User: What is the starting design, and how does it sit on its target?

The target, RNA pyrophosphohydrolase: MIDGDGFRPNVGIVICNRNGQVLWARRYGQHSWQFPQGGVDDGETPEQAMFRELYEEIGLKQDDVTILATSRNWLKYRLPKRLIRWESKPVCIGQKQKWFLLRLDAAKEACIQFGCHGQPEFDDWRWVSYWYPVRQVVSFKREVYRRVMKEFAAIAMPYLPPVAKKEPRRKGYR

The starting minibinder: MKMSKKEKKKFVKELKELAKLFKKNLKYFEKLLKLIEENREYFTEEEYQEYKKFVKHYKENVETMEELYKEEKQ

In silico complex, binder last:
């Protein structure tokens, strides 16, 4: 539902691995890449919308990922004027996005699947360097990406390496 | 919508501060990797390769951050 200021609620998803890389996805049939994102339906919380979009766009289920962070505030961007449909009631002038930082472990990469719900949104993905998306995203989203990546940086790029050991294993005595 | 001049200046400053922090962390992780290599018998191959991969990608993140800083600064 478009709010009183003309912004449509939306969620964005940054998926990182334990090495501080982020999942970058190619829009179906295009050369443009972005983070997964989608609208918040009536009656959904932002988290509910995030998991629905995660599954629909990337094929990952709730138990495939860990939520590491959510953005503190709605992050707004305005649509370019040429994309605004002034005849609409109410008029949508932009998006307001709640962002989520998720961790995907290597064992769950095989769960990534496009086309889980109708026409696929994406047709390829890859791990990229944490700041790379800010450089590459379409210009009208860049300010939101700057804010998101700045907010999540210390969580996604820890100053102590995470060691994902299931059990300590030693071959000899110490 | 374009980032205001003030907002861009703030972002560039914050990016510079983060780059300093992460470069310092990278030096620490590189030293720790050297110590792990010197004490190889205490680590499984899996543990060693995971840490080595972590340091590699941390370095790439720092490099990409510095590249972004140059672009945003101009």
């Amino acid at each position: 539902m478009i709010d009183g200021d003309g912004f449509r609620p939306n969620v964005g998803i940054v998926i990182c691995n334990r090495n501080g890389q982020v999942l970058w996805a190619r829009r179906y049939g295009q050369h443009s890449w972005q983070f997964p994102q989608g609208g918040v339906d009536d009656g959904e919380t932002p988290e509910q919308a995030m998991f629905r979009e995660l599954y629909e766009e990337i094929g990952l289920k709730q138990d495939d990922v860990t939520i590491l962070a959510t953005s503190r505030n709605w992050l707004k961007y305005r649509l370019p004027k040429r994309l605004i449909r002034w005849e609409s009631k109410p008029v949508c002038i932009g998006q307001k996005q709640k962002w989520f930082l998720l961790r995907l472990d290597a064992a769950k990469e095989a769960c990534i699947q496009f086309g889980c719900h109708g026409q696929p949104e994406f047709d390829d993905w890859r791990w990229v360097s944490y700041w790379y998306p800010v450089r590459q995203v379409v210009s009208f989203k860049r300010e939101v990406y700057r804010r998101v990546m700045k907010e999540f940086a210390a969580i996604a790029m820890p100053y102590l390496p995470p060691v994902a050991k299931k059990e300590p294993r030693r071959k000899g005595y110490r | 919508m374009k980032m205001s001049k003030k907002e861009k200046k703030k972002f560039v400053k914050e990016l510079k501060e983060l780059a300093k922090l992460f470069k310092k962390n990278l030096k620490y992780f590189e030293k720790l990797l050297k110590l792990i290599e010197e004490n190889r018998e205490y680590f499984t191959e899996e543990e060693y390769q995971e840490y080595k991969k972590f340091v590699k990608h941390y370095k790439e993140n720092v490099e990409t951050m510095e590249e972004l800083y140059k672009e945003e600064k101009q």

Advisor: Structures and outcomes here are all computed predictions, with no lab measurement behind them. The binder lays two helices against the target. Its L15, L18, T64, M65 and L68 surround target W131, while F22, F29, Y51 and F54 line the target's M157 to P162 loop. Binder H57 and N61 hydrogen-bond to the target's N19 to Q21 stretch, and binder glutamates pair with target R135, R146, R147 and K150.

User: What does E50->A + E67->H + E71->D do?

Advisor: This variant is predicted to be very harmful. On helix 2, E67 and E71 both form salt bridges with target R135, which the mostly neutral histidine and shorter aspartate only graze. Position 50 loses a faint contact with target N19. Losing both bridges is a plausible cause, though the mutations are not separated.

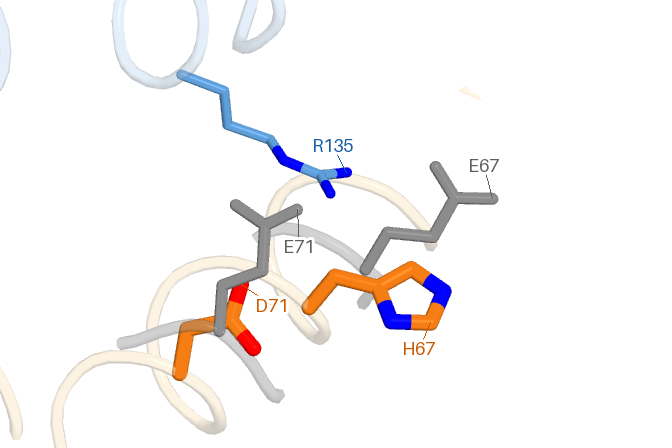
Binder E71->D and E67->H beside target R135, with old side chains gray, new ones orange and target residues blue. Throughout, dashed lines are the polar contacts of just the one model drawn; the text follows the consensus of the predictions, so the two can differ.

User: And E60->D?

Advisor: It is predicted to be harmless. E60 on helix 2 only brushes target S129, and D60 makes a backbone hydrogen bond to it, with no net benefit. The parent sequence stays.

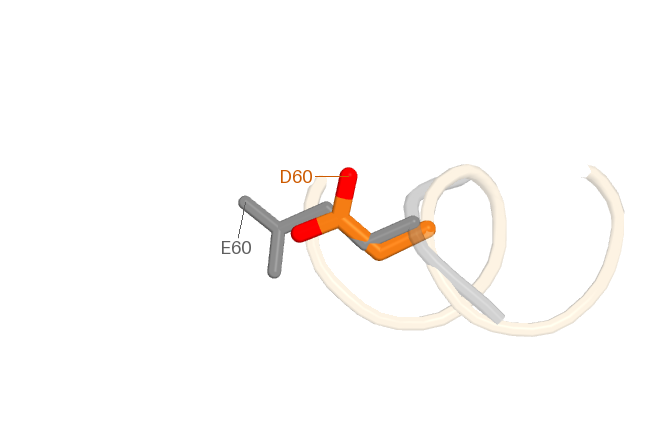
Binder E60->D, with no target residue near enough to draw.

User: How about L18->M + Y42->F + F54->R?

Advisor: The prediction is that this is harmful. M18 on helix 1 keeps the leucine's contact with target W131 and adds K150, while loop position 42 has little contact to lose. F54 rests on target P161 and P162, whereas arginine only skims R18, N19 and L160. Aromatic rings stack well on prolines, so that loss is the likeliest explanation.

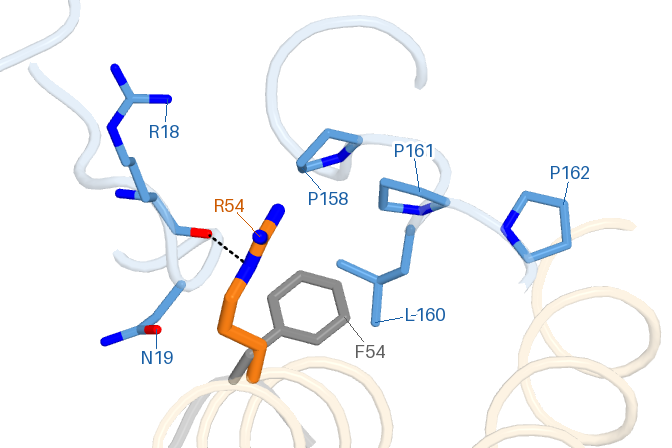
Binder F54->R among target R18, N19, P158 and L160 to P162.

User: What happens with L15->Y?

Advisor: This mutation is predicted to be harmless, though it is not kept. Like leucine, the tyrosine on helix 1 lies against target W131, and it also reaches K150. Binder L18 loses its own W131 contact, so gains and losses may cancel.

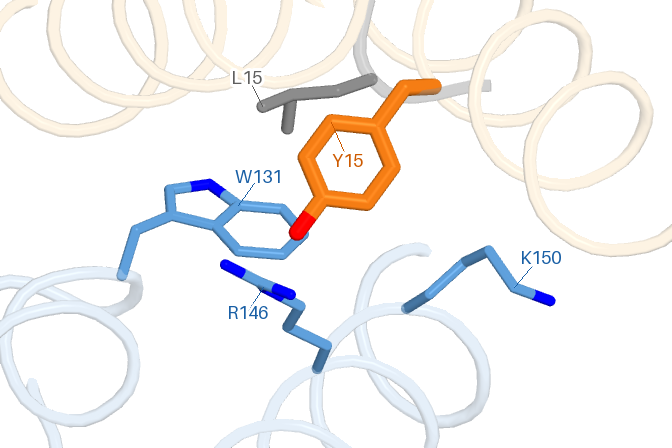
Binder L15->Y with target W131, R146 and K150.

User: What about E7->I + E14->D + M65->K?

Advisor: Together they are predicted to be strongly harmful. The binder adopts a different pose. On helix 1, I7 gives up a salt bridge with target R147 and touches R142, while D14 keeps the K150 bridge and adds R146. On helix 2, position 65 leaves target W131 for M157. A charge may suit methionine's greasy site poorly, but no single mutation can be blamed.

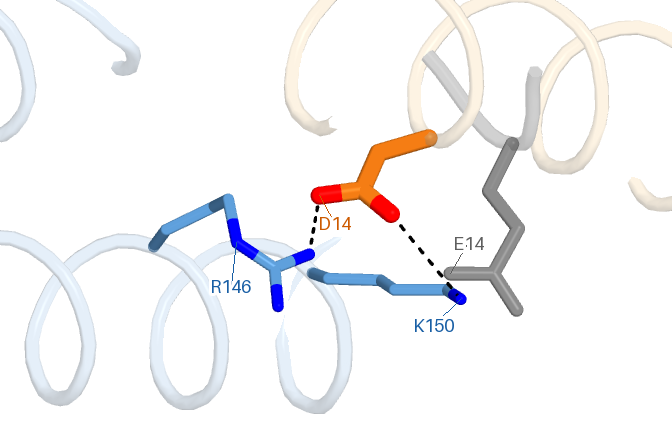
Binder E14->D with target R146 and K150.

User: And L15->R + F54->V + T64->H?

Advisor: A very harmful effect is predicted. The binder has no reliable placement, so new contacts cannot be read. In the parent sequence, L15 and T64 touch target W131, T64 hydrogen-bonds to S129, and F54 covers P161 and P162. Adding charge and bulk around the tryptophan while removing the ring may disturb both patches.

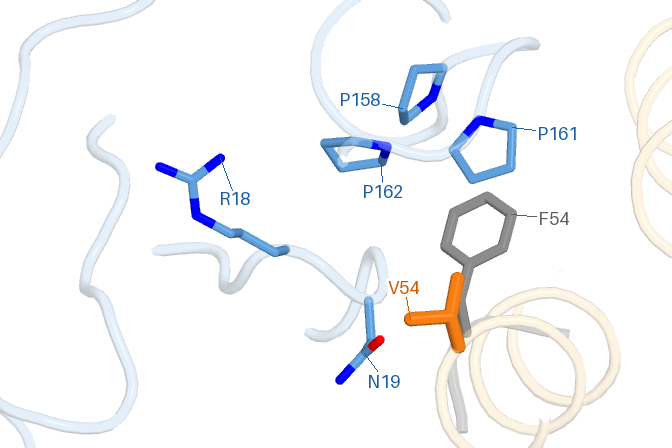
Binder F54->V, overlaid on the parent pose, with target R18, N19, P158, P161 and P162.

User: Does E72->D matter?

Advisor: It is predicted to be harmless. At the end of helix 2, aspartate no longer nestles against target R146 but keeps the salt bridge, suggesting that either acid serves. The parent sequence is unchanged.

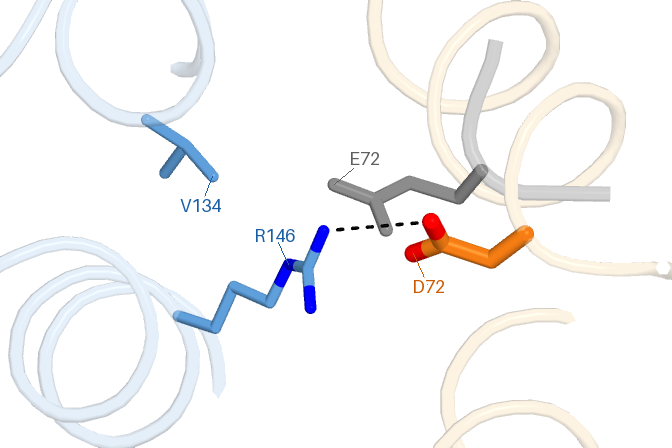
Binder E72->D near target V134 and R146.

User: What of E7->Q + E50->I + F54->Y?

Advisor: This combination is predicted to be harmless, and is not adopted. Q7 loses the bridge to target R147, but also the like-charge clash with E143. I50 gains contact with target V163. Y54 keeps a ring on P161 and P162 and hydrogen-bonds to the P158 backbone, consistent with an aromatic suiting this position.

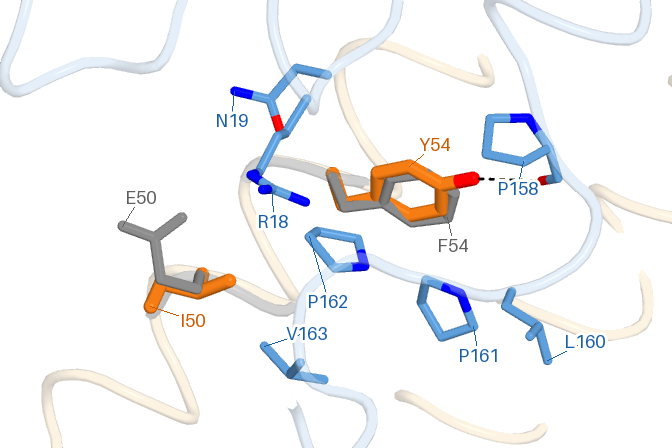
Binder F54->Y and E50->I with target R18, N19, P158 and L160 to V163.

User: How does L15->I + F29->R + N61->E fare?

Advisor: It is predicted to be severely harmful. No dependable pose emerges. In the parent sequence, L15 touches target W131, F29 on helix 1 covers Y159 to P161, and N61 on helix 2 hydrogen-bonds to the G20 and Y130 backbones. Glutamate cannot donate hydrogen bonds as asparagine does, and arginine is far more polar than phenylalanine, but any of the three could be responsible.

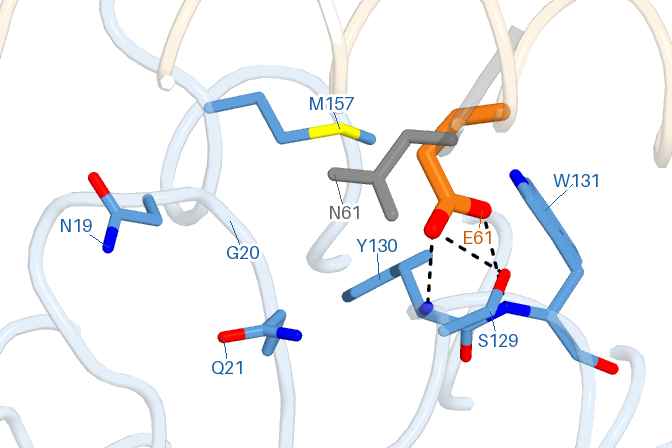
Binder N61->E among target N19 to Q21, S129 to W131 and M157.

User: And L15->K alone?

Advisor: That one mutation is predicted to be very harmful. The model cannot place the binder with confidence. Since leucine and tyrosine both fit against target W131, the site probably wants an uncharged, largely hydrophobic side chain, especially with positive target R146 nearby.

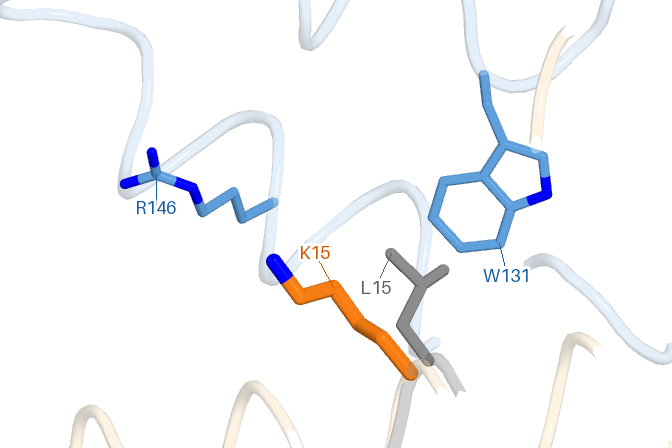
Binder L15->K, overlaid on the parent pose, with target W131 and R146.

User: What does E67->R + L68->I + E72->K do?

Advisor: The variant is predicted to be harmful. The charge reversals remove salt bridges with target R135 and R146, and the pose shifts. L68 on helix 2 fits against target W131, V134 and R135, whereas the differently branched isoleucine makes only glancing contact. Charge and shape may both contribute.

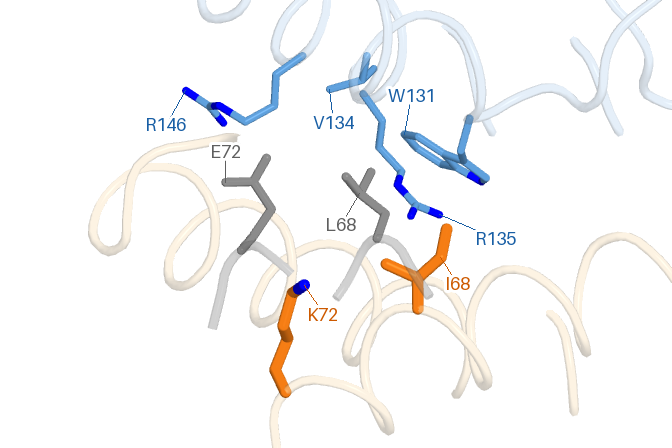
Binder L68->I and E72->K with target W131, V134, R135 and R146.

User: What about Y51->N?

Advisor: This is predicted to be helpful. Y51 on helix 2 leans on target P161, while asparagine sits against V163 and hydrogen-bonds to its backbone. A small amide probably suits the loop's available backbone better. The variant becomes the parent sequence.

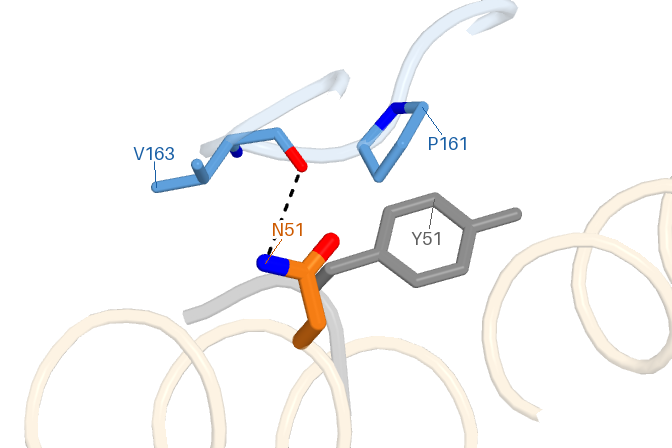
Binder Y51->N with target P161 and V163.

User: And Y58->Q + T64->V + E67->K?

Advisor: These helix 2 mutations are jointly predicted to be helpful. Q58 gives up target M157, keeps P158 and hydrogen-bonds to the N19 backbone. V64 trades a hydrogen bond with target S129 for nonpolar contact spanning S129, W131 and Y132. K67 loses the R135 salt bridge but still lies against that residue, so this bridge appears dispensable here. Credit cannot be divided, and all three join the parent sequence.

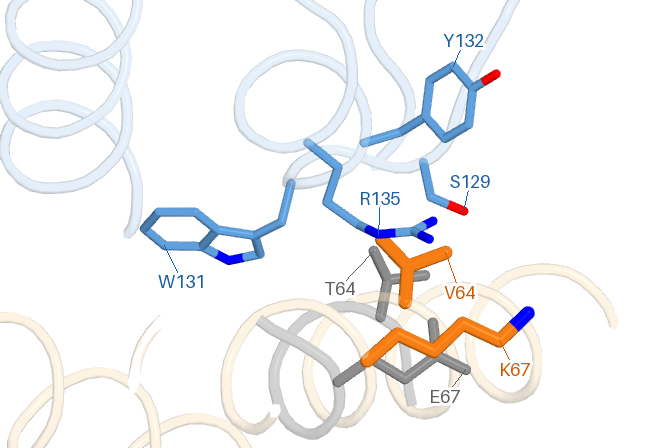
Binder T64->V and E67->K with target S129, W131, Y132 and R135.

User: What happens with N61->K?

Advisor: It is predicted to be highly harmful. N61 now hydrogen-bonds to target S129 and the N19 and G20 backbones, and with lysine no trustworthy pose remains. A long, charged side chain probably cannot reproduce that compact network.

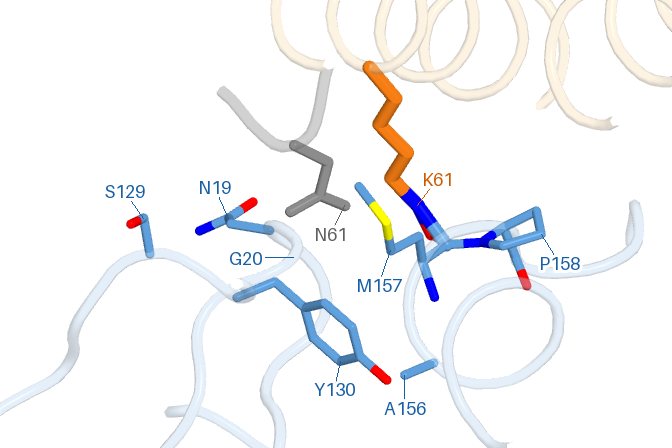
Binder N61->K among target N19, G20, S129, Y130 and A156 to P158.

User: And E47->V + N61->H + L68->Y?

Advisor: This too is predicted to be very harmful. The binder's position becomes uncertain. E47 on helix 2 has no lasting target contact, so suspicion falls on the bulkier rings replacing N61 in its network and L68 beside target W131.

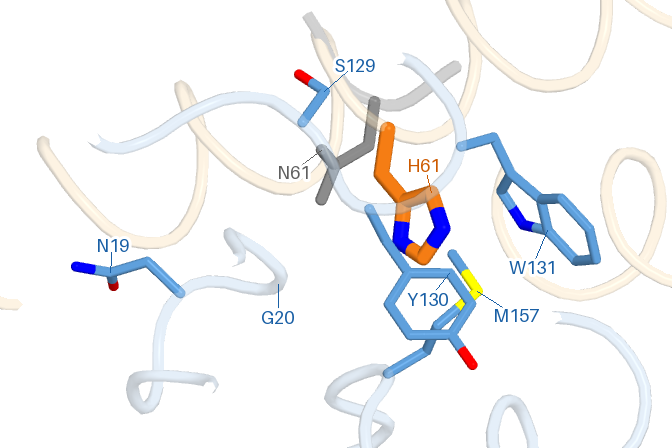
Binder N61->H, overlaid on the parent pose, with target N19, G20, S129 to W131 and M157.

User: Which design is best overall?

Advisor: The one carrying Y51->N + Y58->Q + T64->V + E67->K, whose predicted interface is confident and far better than the starting one.

Its sequence: MKMSKKEKKKFVKELKELAKLFKKNLKYFEKLLKLIEENREYFTEEEYQENKKFVKHQKENVEVMEKLYKEEKQ

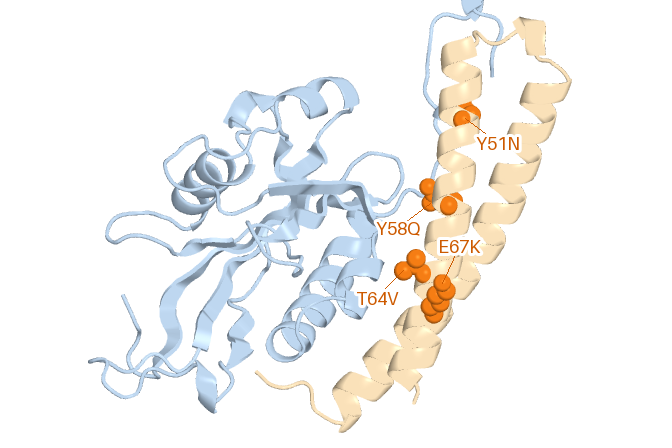
The final complex, with the target pale blue, the binder pale orange and the changed side chains as orange spheres.

User: What does this target want from a binder?

Advisor: The predictions favor hydrophobic side chains around target W131, at binder positions 15, 18, 64, 65 and 68, and aromatics at 29 and 54 against the proline-rich loop. They favor amides that reach the target's backbone: N51, N61 and, with less isolated evidence, Q58. The best design also keeps acids at 14, 71 and 72, facing target K150, R135 and R146.

The clearest things to avoid are lysine at 15 or 61. Variants with several mutations also argue, less firmly, against removing the ring at 54, reshaping L68, charging 29 or 65, or losing several salt bridges at once.